Engineer: The target is the molybdopterin synthase sulfur carrier subunit from Planctomycetota: MQDNAMQIDPTPLARGNATLRISLFAGMADLAGCRAVEIEWAGGSVALLRSSLAAALPAIEPLLGRSAVAVGGVYATNEATVPCDAEVAIIPPVSGG

The starting nanobody, numbered sequentially along its chain, is: EVQLQESGGGLVQAGGSLRLSCAASGRTDRILFVGWFRQAPGKEREFVAEIHWKDGGTYYADSVKGRFTISRDNAKNTVYLQMNSLKPEDTAVYYCAAAVALRRVRHYWGQGTQVTVSS

Backbone model:
Amino acid sequence: MQDNAMQIDPTPLARGNATLRISLFAGMADLAGCRAVEIEWAGGSVALLRSSLAAALPAIEPLLGRSAVAVGGVYATNEATVPCDAEVAIIPPVSGG
Amino acid sequence: EVQLQESGGGLVQAGGSLRLSCAASGRTDRILFVGWFRQAPGKEREFVAEIHWKDGGTYYADSVKGRFTISRDNAKNTVYLQMNSLKPEDTAVYYCAAAVALRRVRHYWGQGTQVTVSS
Repeated sequence: MQDNAMQIDPTPLARGNATLRISLFAGMADLAGCRAVEIEWAGGSVALLRSSLAAALPAIEPLLGRSAVAVGGVYATNEATVPCDAEVAIIPPVSGG
Repeated sequence: EVQLQESGGGLVQAGGSLRLSCAASGRTDRILFVGWFRQAPGKEREFVAEIHWKDGGTYYADSVKGRFTISRDNAKNTVYLQMNSLKPEDTAVYYCAAAVALRRVRHYWGQGTQVTVSS
């Protein structure tokens, strides 16, 4: 989107395929083979974000359910909304093993 | 590809109810979720509600919790948004969107349906 906000551009449709960049830490990065991943994201719950990540990166699925999701630097519940322009991180559990 | 067609918008008095429909066609076997979004004049698009395709889980924006209900008719690949206790601030164009897992996850959007709530 361009864009200046002059308008009445129904930009949600043009911008419905926005890209969300998600940071992966520790064991998540190891499983994924990368420290960040980008997915198309139009908004939705943290629960949907987990499902979308699992579909995009099946290798991380076993750890996703036990990992925390931070949105804008704050831990979020599965019910929380993740905007399309959010800052998102996936933080696996701290474990002794 | 997935195609989405919304219907059910219109004019309604505050306190009234309206039911939106979103019919999905095409590769519906790959849908992860269907959701509703809205955009009021001069405002950014906001998430309203979503329903997950596999487990039927539903999620709502705080502004609509307790008033709106999203549901699904699996036989017809149709998602509904029941909107009760409508307020003037619910006035917006409502869009249906689907996240679809093909080679990567992509979002497909309907054309939108206008909901106008008069006081």

Analyst: Every structure here, and every gain, loss or tie, is computed rather than measured.

Engineer: The first mutant puts arginine in place of the binder's Tyr59, which touches target Ser45, Ala47 and Glu79 from CDR2, and serine in place of Arg106, which meets target Glu40 from CDR3. How does it rank against the start, our reference?

Analyst: Below it in predicted binding, with no reliable placement on the target. Losing the ring or the positive charge beside Glu40 could be responsible.

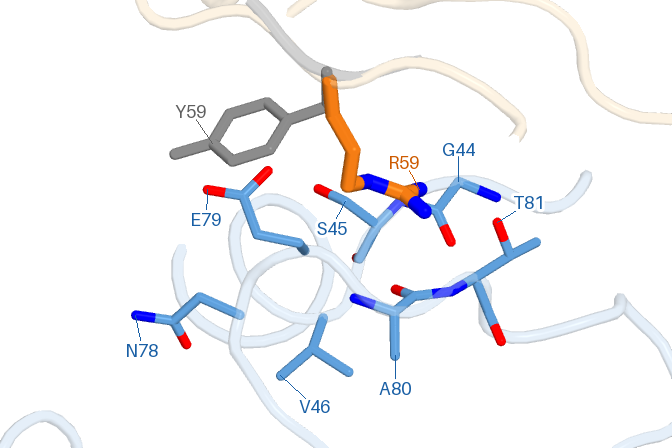
Arginine (orange) in place of Tyr59 (gray), overlaid on the earlier pose near target Ser45 and Glu79 (blue). These views use one predicted model apiece and draw its polar contacts as dashes; the description keeps to bonds found in a majority of the models.

Engineer: Take isoleucine in place of CDR1's Leu32, aspartate in place of Glu50 and tryptophan in place of His107. Leu32 touches target Ala55, Glu50 hydrogen-bonds to target Ser45, and His107 lies against target Glu40 and Trp41. Does the modelled grip tighten or loosen?

Analyst: It tightens greatly, making this the reference. The pose shifts: Ile32 meets the target helix at Leu48 and Ser51, while Asp50 keeps the Ser45 bonds. Trp107 spans target Glu40 to Ala42 and Leu48, hydrogen-bonding to Glu40's backbone. Its broad ring plausibly suits that strand, but no swap earns sole credit.

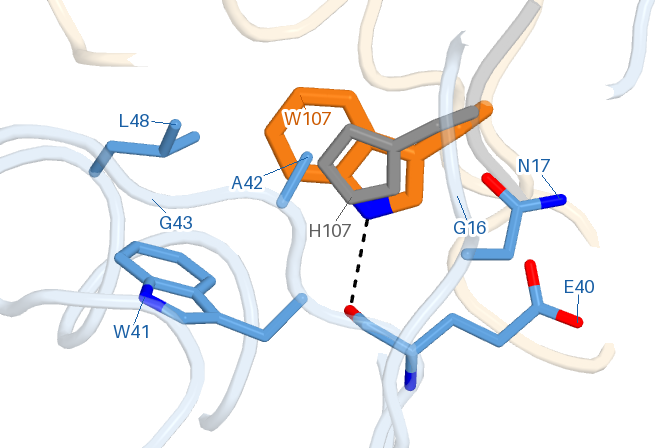
Tryptophan in place of His107, beside target Glu40, Trp41, Ala42 and Leu48.

Engineer: Is lysine in place of Ile32, which rests on target Leu48 and Ser51, an improvement?

Analyst: No, a large predicted regression, without a dependable pose. A charge probably sits poorly against that leucine.

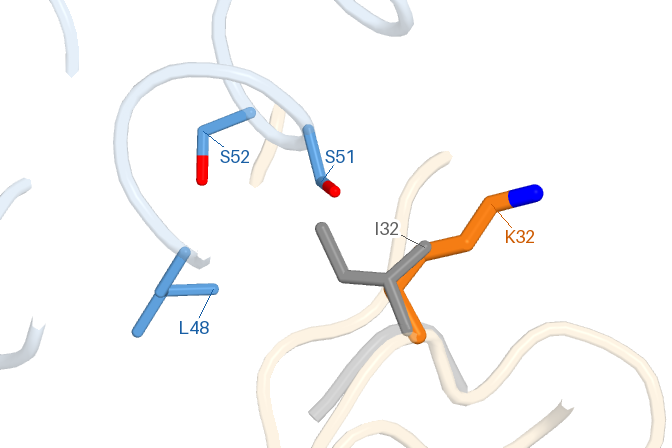
Lysine in place of Ile32, overlaid on the earlier pose by target Leu48 and Ser51.

Engineer: Consider tyrosine in place of Phe33, phenylalanine in place of Tyr59 and isoleucine in place of Val105. Phe33 touches target Ala47, Leu48 and Ser51; Tyr59 touches target Ser45, Ala47, Asn78 and Glu79; Val105 touches target Ser52. Is binding worse?

Analyst: Yes, predicted to be far worse, and the docking is uncertain. Added bulk near the helix or Tyr59's lost hydroxyl might matter.

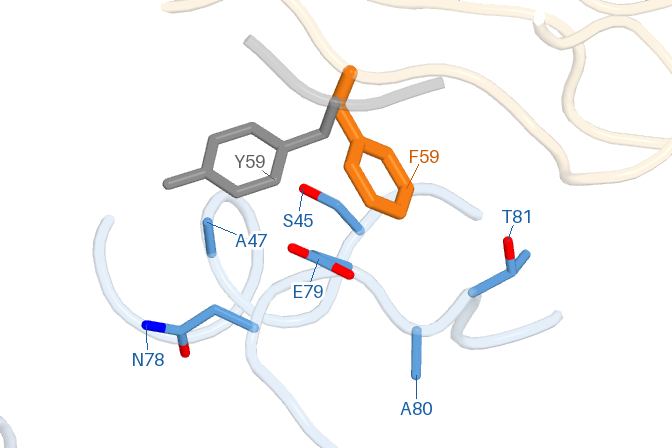
Phenylalanine in place of Tyr59, near target Ser45, Asn78 and Glu79.

Engineer: With leucine in place of Ile32 on the target helix, glutamate in place of Asp50 at target Ser45, and isoleucine in place of Trp107 on the target strand, does it attach better?

Analyst: No, it is expected to attach much less well, and no trustworthy pose emerges. Two swaps restore starting residues, while isoleucine lacks both the ring and its hydrogen-bond donor, so the cause is unresolved.

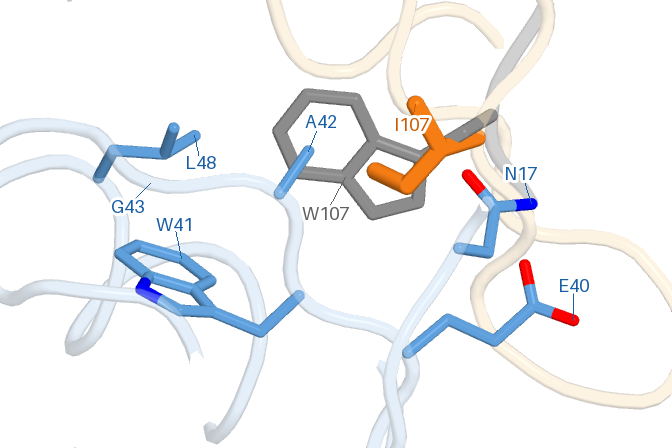
Isoleucine in place of Trp107, near target Glu40, Trp41 and Ala42.

Engineer: Phe33 lies along the target helix, Ala101 grazes target Ala55, and Val105 meets target Ser52. Where does a mutant rank with tryptophan in place of Phe33, valine in place of Ala101 and isoleucine in place of Val105?

Analyst: Far below the reference in the predictions. Trp33 keeps only target Leu48, and Val101 and Ile105 merely brush the target. Binder Arg45 gains a bond to target Ala42's backbone, but the added bulk seems to fit poorly.

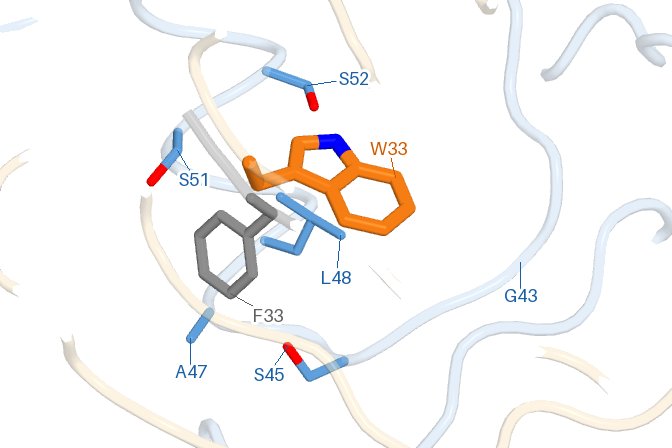
Tryptophan in place of Phe33, beside target Ala47, Leu48 and Ser51.

Engineer: What happens to the grip with valine in place of Ile32, glycine in place of Val105 and lysine in place of Arg106? The first two originals touch the target helix, and Arg106 skims target Glu40.

Analyst: It is predicted to loosen sharply, leaving the placement unclear. Shorter side chains may lose the helix, and glycine may make CDR3 floppier.

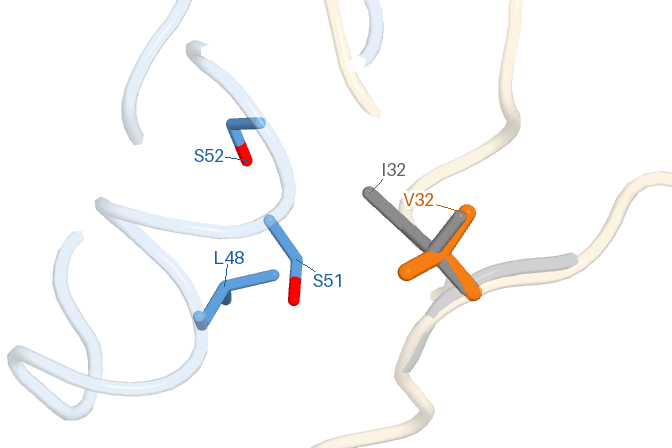
Valine in place of Ile32, overlaid on the earlier pose by target Leu48 and Ser51.

Engineer: Do we gain from lysine in place of Tyr59, histidine in place of Arg106 and isoleucine in place of Trp107? Tyr59 reaches target Asn78 and Glu79, while the other two adjoin target Glu40.

Analyst: No, computed binding falls steeply, with no credible pose. Removing aromatic rings from separate patches may cost too much contact.

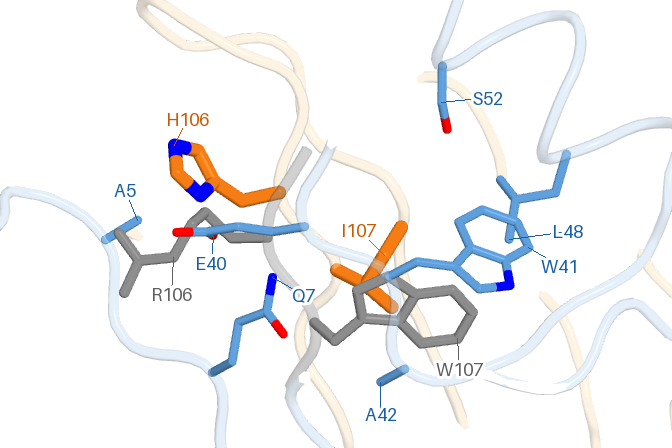
Isoleucine in place of Trp107 and histidine in place of Arg106, near target Glu40 and Trp41.

Engineer: Asp50 hydrogen-bonds to target Ser45, which Tyr59 also touches. Is tyrosine in place of Asp50, with arginine in place of Tyr59, worse?

Analyst: Yes, much worse by prediction, and its position is unresolved. A bulky ring probably cannot reproduce aspartate's bonds to the serine's side chain and backbone, though arginine may contribute.

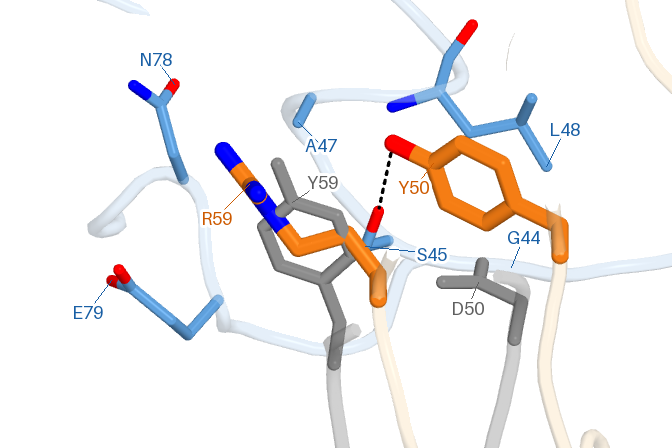
Arginine in place of Tyr59 and tyrosine in place of Asp50, near target Ser45 and Glu79.

Engineer: Does it attach better with just leucine in place of Ala101, the CDR3 residue grazing target Ala55?

Analyst: Yes, predicted attachment improves, and this becomes the reference. Leu101 settles against Ala55, as does binder Ile32, while some contacts elsewhere are traded. The longer side chain probably closes a gap at the helix.

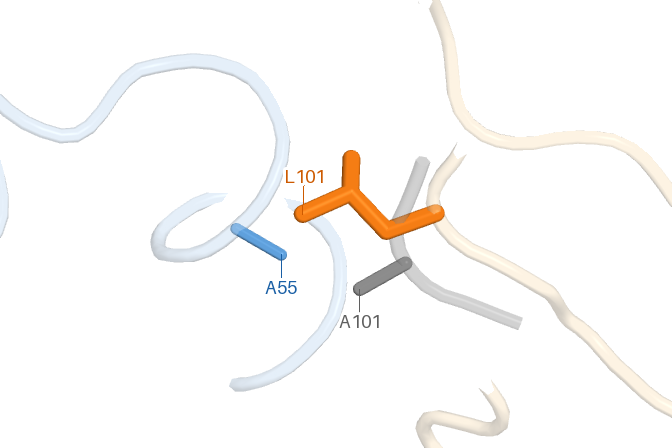
Leucine in place of Ala101, beside target Ala55.

Engineer: How would you rank asparagine in place of Asp50, bonded to target Ser45, together with valine in place of Trp107, which covers target Asn17 and Glu40 to Ala42?

Analyst: Far below the reference in modelled binding, with no settled pose. Asparagine drops the charge and valine covers much less surface; either could explain it.

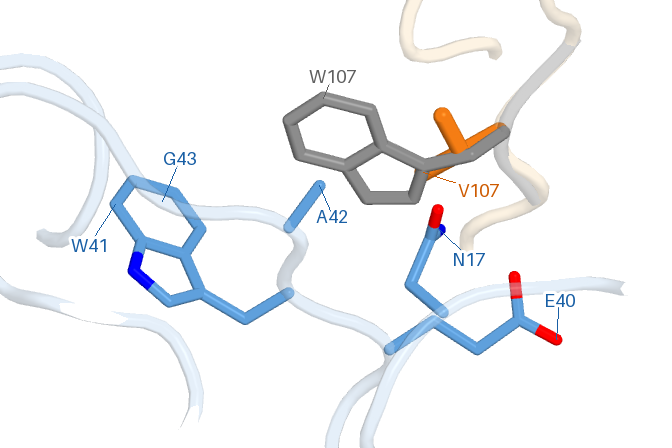
Valine in place of Trp107, overlaid on the earlier pose by target Glu40 and Trp41.

Engineer: Phe33 now touches target Trp41 and Leu48. Would glycine in place of Phe33 tighten or loosen the grip?

Analyst: Tighten it, the predictions say, so the reference changes. Gly33 hardly meets Leu48, but binder Trp107 regains that residue and Ile32 reaches target Ser52. Removing the ring may let its neighbours seat better.

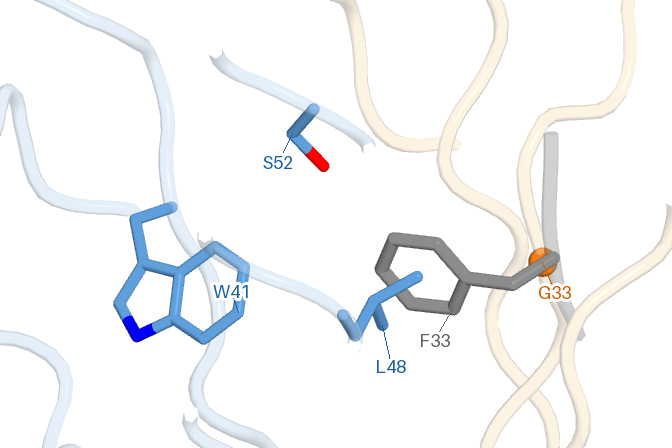
Glycine in place of Phe33, near target Trp41, Leu48 and Ser52.

Engineer: Take glutamate in place of Tyr59, phenylalanine in place of Leu101 and phenylalanine in place of Trp107. The originals touch the target around Glu79, Ala55 and Glu40, respectively. An improvement?

Analyst: No, a large computed regression. Phe101 adds target Ala56, but Glu59 loses target Asn78 and brings like charge near Glu79. Phe107 loses target Leu48 and the side-chain bond to Glu40's backbone. Those losses plausibly dominate.

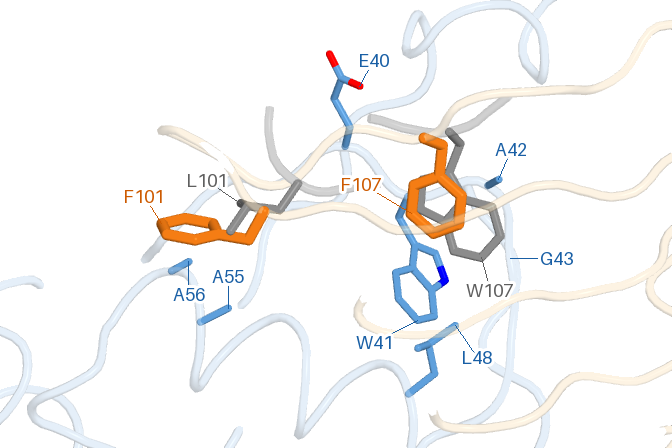
Phenylalanine in place of both Trp107 and Leu101, with target Glu40, Leu48, Ala55 and Ala56.

Engineer: Is binding worse with tyrosine in place of Asp50, serine in place of Val105 and tyrosine in place of Trp107? Asp50 holds target Ser45, Val105 now touches target Ile39, and Trp107 bonds to target Glu40.

Analyst: Yes, it is expected to be far worse, and no pose is convincing. Both hydrogen-bonding sites change at once, which may unseat the binder.

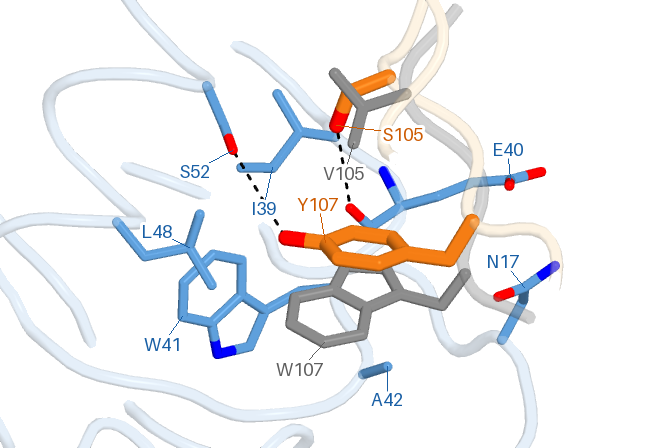
Tyrosine in place of Trp107 and serine in place of Val105, near target Ile39 and Glu40.

Engineer: Leu101 meets target Ala55, Val105 meets target Ile39, and Arg106 forms a salt bridge with target Glu40. Is attachment better with phenylalanine in place of Leu101, arginine in place of Val105 and isoleucine in place of Arg106?

Analyst: No, predicted attachment is much weaker and the pose doubtful. Isoleucine cannot form that bridge, and arginine may be unwelcome beside nonpolar Ile39.

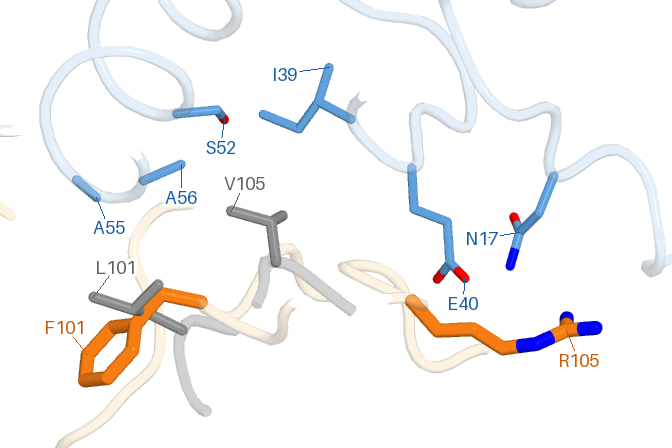
Arginine in place of Val105 and phenylalanine in place of Leu101, overlaid on the earlier pose by target Ile39 and Ala55.

Engineer: Where does tryptophan in place of Ile32 rank? The isoleucine lies on target Ser51, Ser52 and Ala55.

Analyst: Far below the reference, as computed. Trp32 keeps those partners and adds hydrogen bonds to Ser52 and Ser51's backbone, so the contacts don't explain the drop. Its bulk may strain the fit.

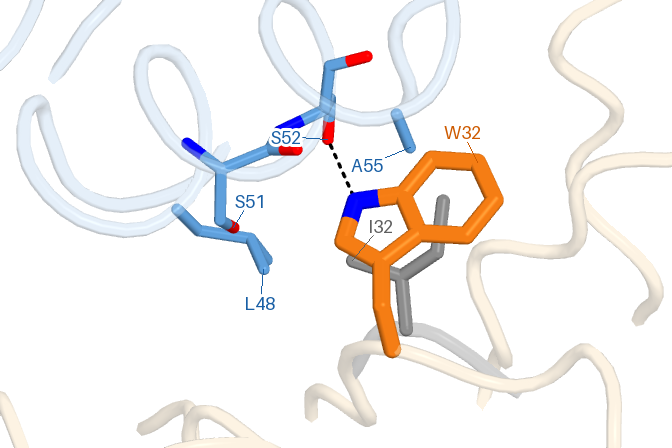
Tryptophan in place of Ile32, beside target Ser51, Ser52 and Ala55.

Engineer: Does asparagine in place of Leu101, against target Ala55, tighten or loosen the hold?

Analyst: Neither, likely; predicted binding is about level, and leucine stays. Asn101 still meets Ala55, and binder Val105 picks up target Ser52. Reaching the helix may matter more here than being nonpolar.

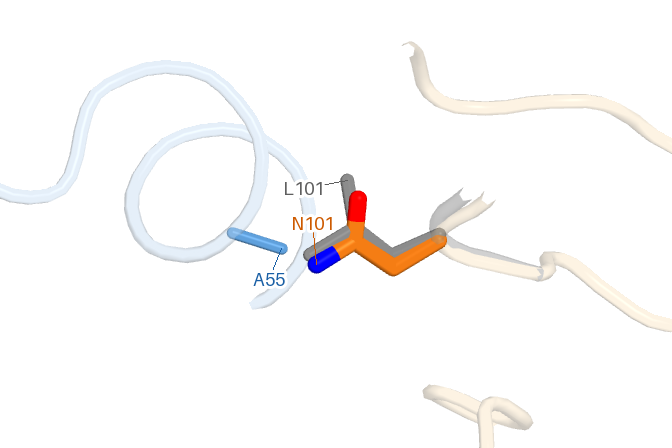
Asparagine in place of Leu101 by target Ala55, with the old binder overlaid on the new pose.

Engineer: Is aspartate in place of nothing but rigidity at stake with proline in place of both Asp50, bonded to target Ser45, and Val105, touching target Ile39, or does binding improve?

Analyst: It regresses badly in the predictions, with no reliable docking. Proline removes the carboxylate serving Ser45 and may distort the backbone at either site.

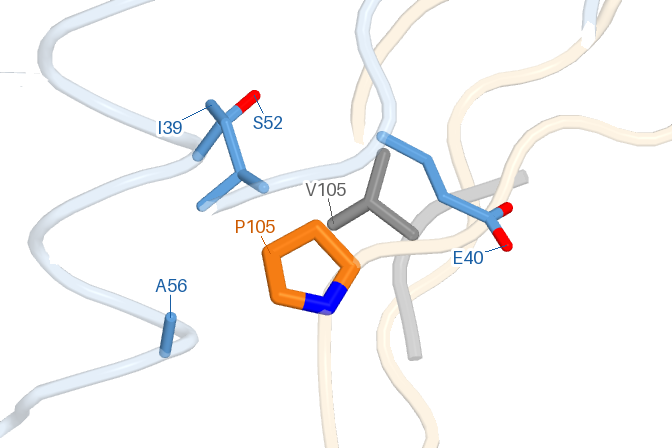
Proline in place of Val105, near target Ile39, Glu40 and Ser52.

Engineer: His52 touches target Ala47 and hydrogen-bonds to target Leu48's backbone, while Leu101 touches target Ala55. Is aspartate in place of His52, with phenylalanine in place of Leu101, worse?

Analyst: No, it is predicted to bind better and becomes the reference. Asp52 hydrogen-bonds to target Ser51, Phe101 covers target Ala55 and Ala56, and binder Val105 meets target Ser52. Both swaps plausibly suit the helix, though neither is isolated.

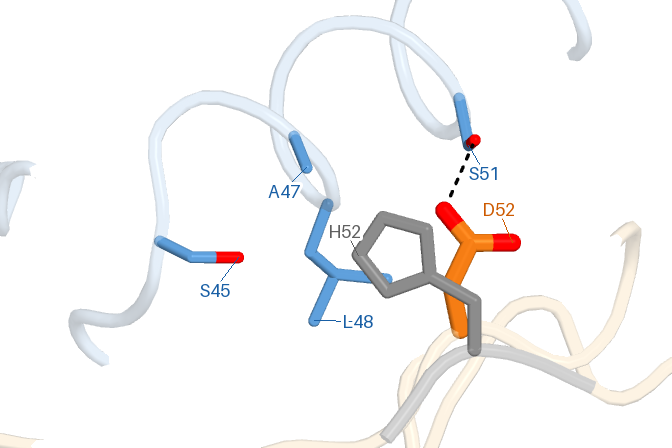
Aspartate in place of His52, near target Ala47, Leu48 and Ser51.

Engineer: Which design is best overall?

Analyst: That one, predicted to bind far better than the start, with a confidently modelled interface. It carries Ile32, Gly33, Asp50, Asp52, Phe101 and Trp107: EVQLQESGGGLVQAGGSLRLSCAASGRTDRIIGVGWFRQAPGKEREFVADIDWKDGGTYYADSVKGRFTISRDNAKNTVYLQMNSLKPEDTAVYYCAAAVFLRRVRWYWGQGTQVTVSS

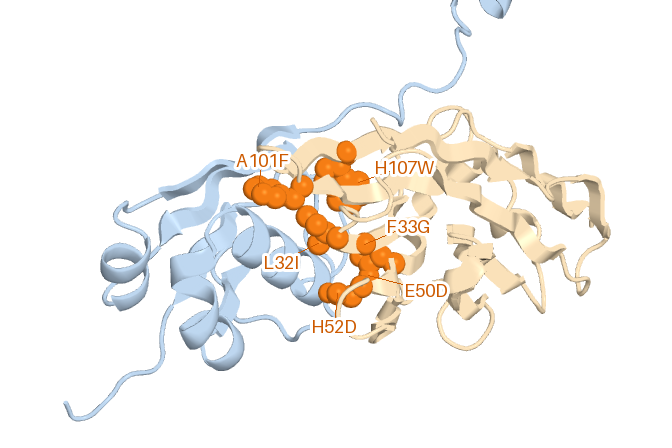
The final complex, target pale blue and binder pale orange, with side chains that differ from the start as orange spheres.

Engineer: What does this target want from a binder?

Analyst: Along the target helix, the predictions favor compact, nonpolar Ile32, no side chain at binder position 33, and enough reach at 101 to meet target Ala55. They favor short hydrogen-bond acceptors, Asp50 and Asp52, facing target Ser45 and Ser51, with Tyr59 beside target Asn78 and Glu79. At the target strand they favor Trp107's broad ring and hydrogen-bond donor, with Arg106 pairing with target Glu40. Unchanged framework residues Phe37, Arg45, Phe47 and Trp109 support these by contacting target loops.

Avoid lysine or tryptophan at binder position 32 and bulk at 33. Replacing Asp50, Tyr59, Val105, Arg106 or Trp107 also goes with weaker predicted binding, although always in combination with other swaps, so their individual importance is less certain.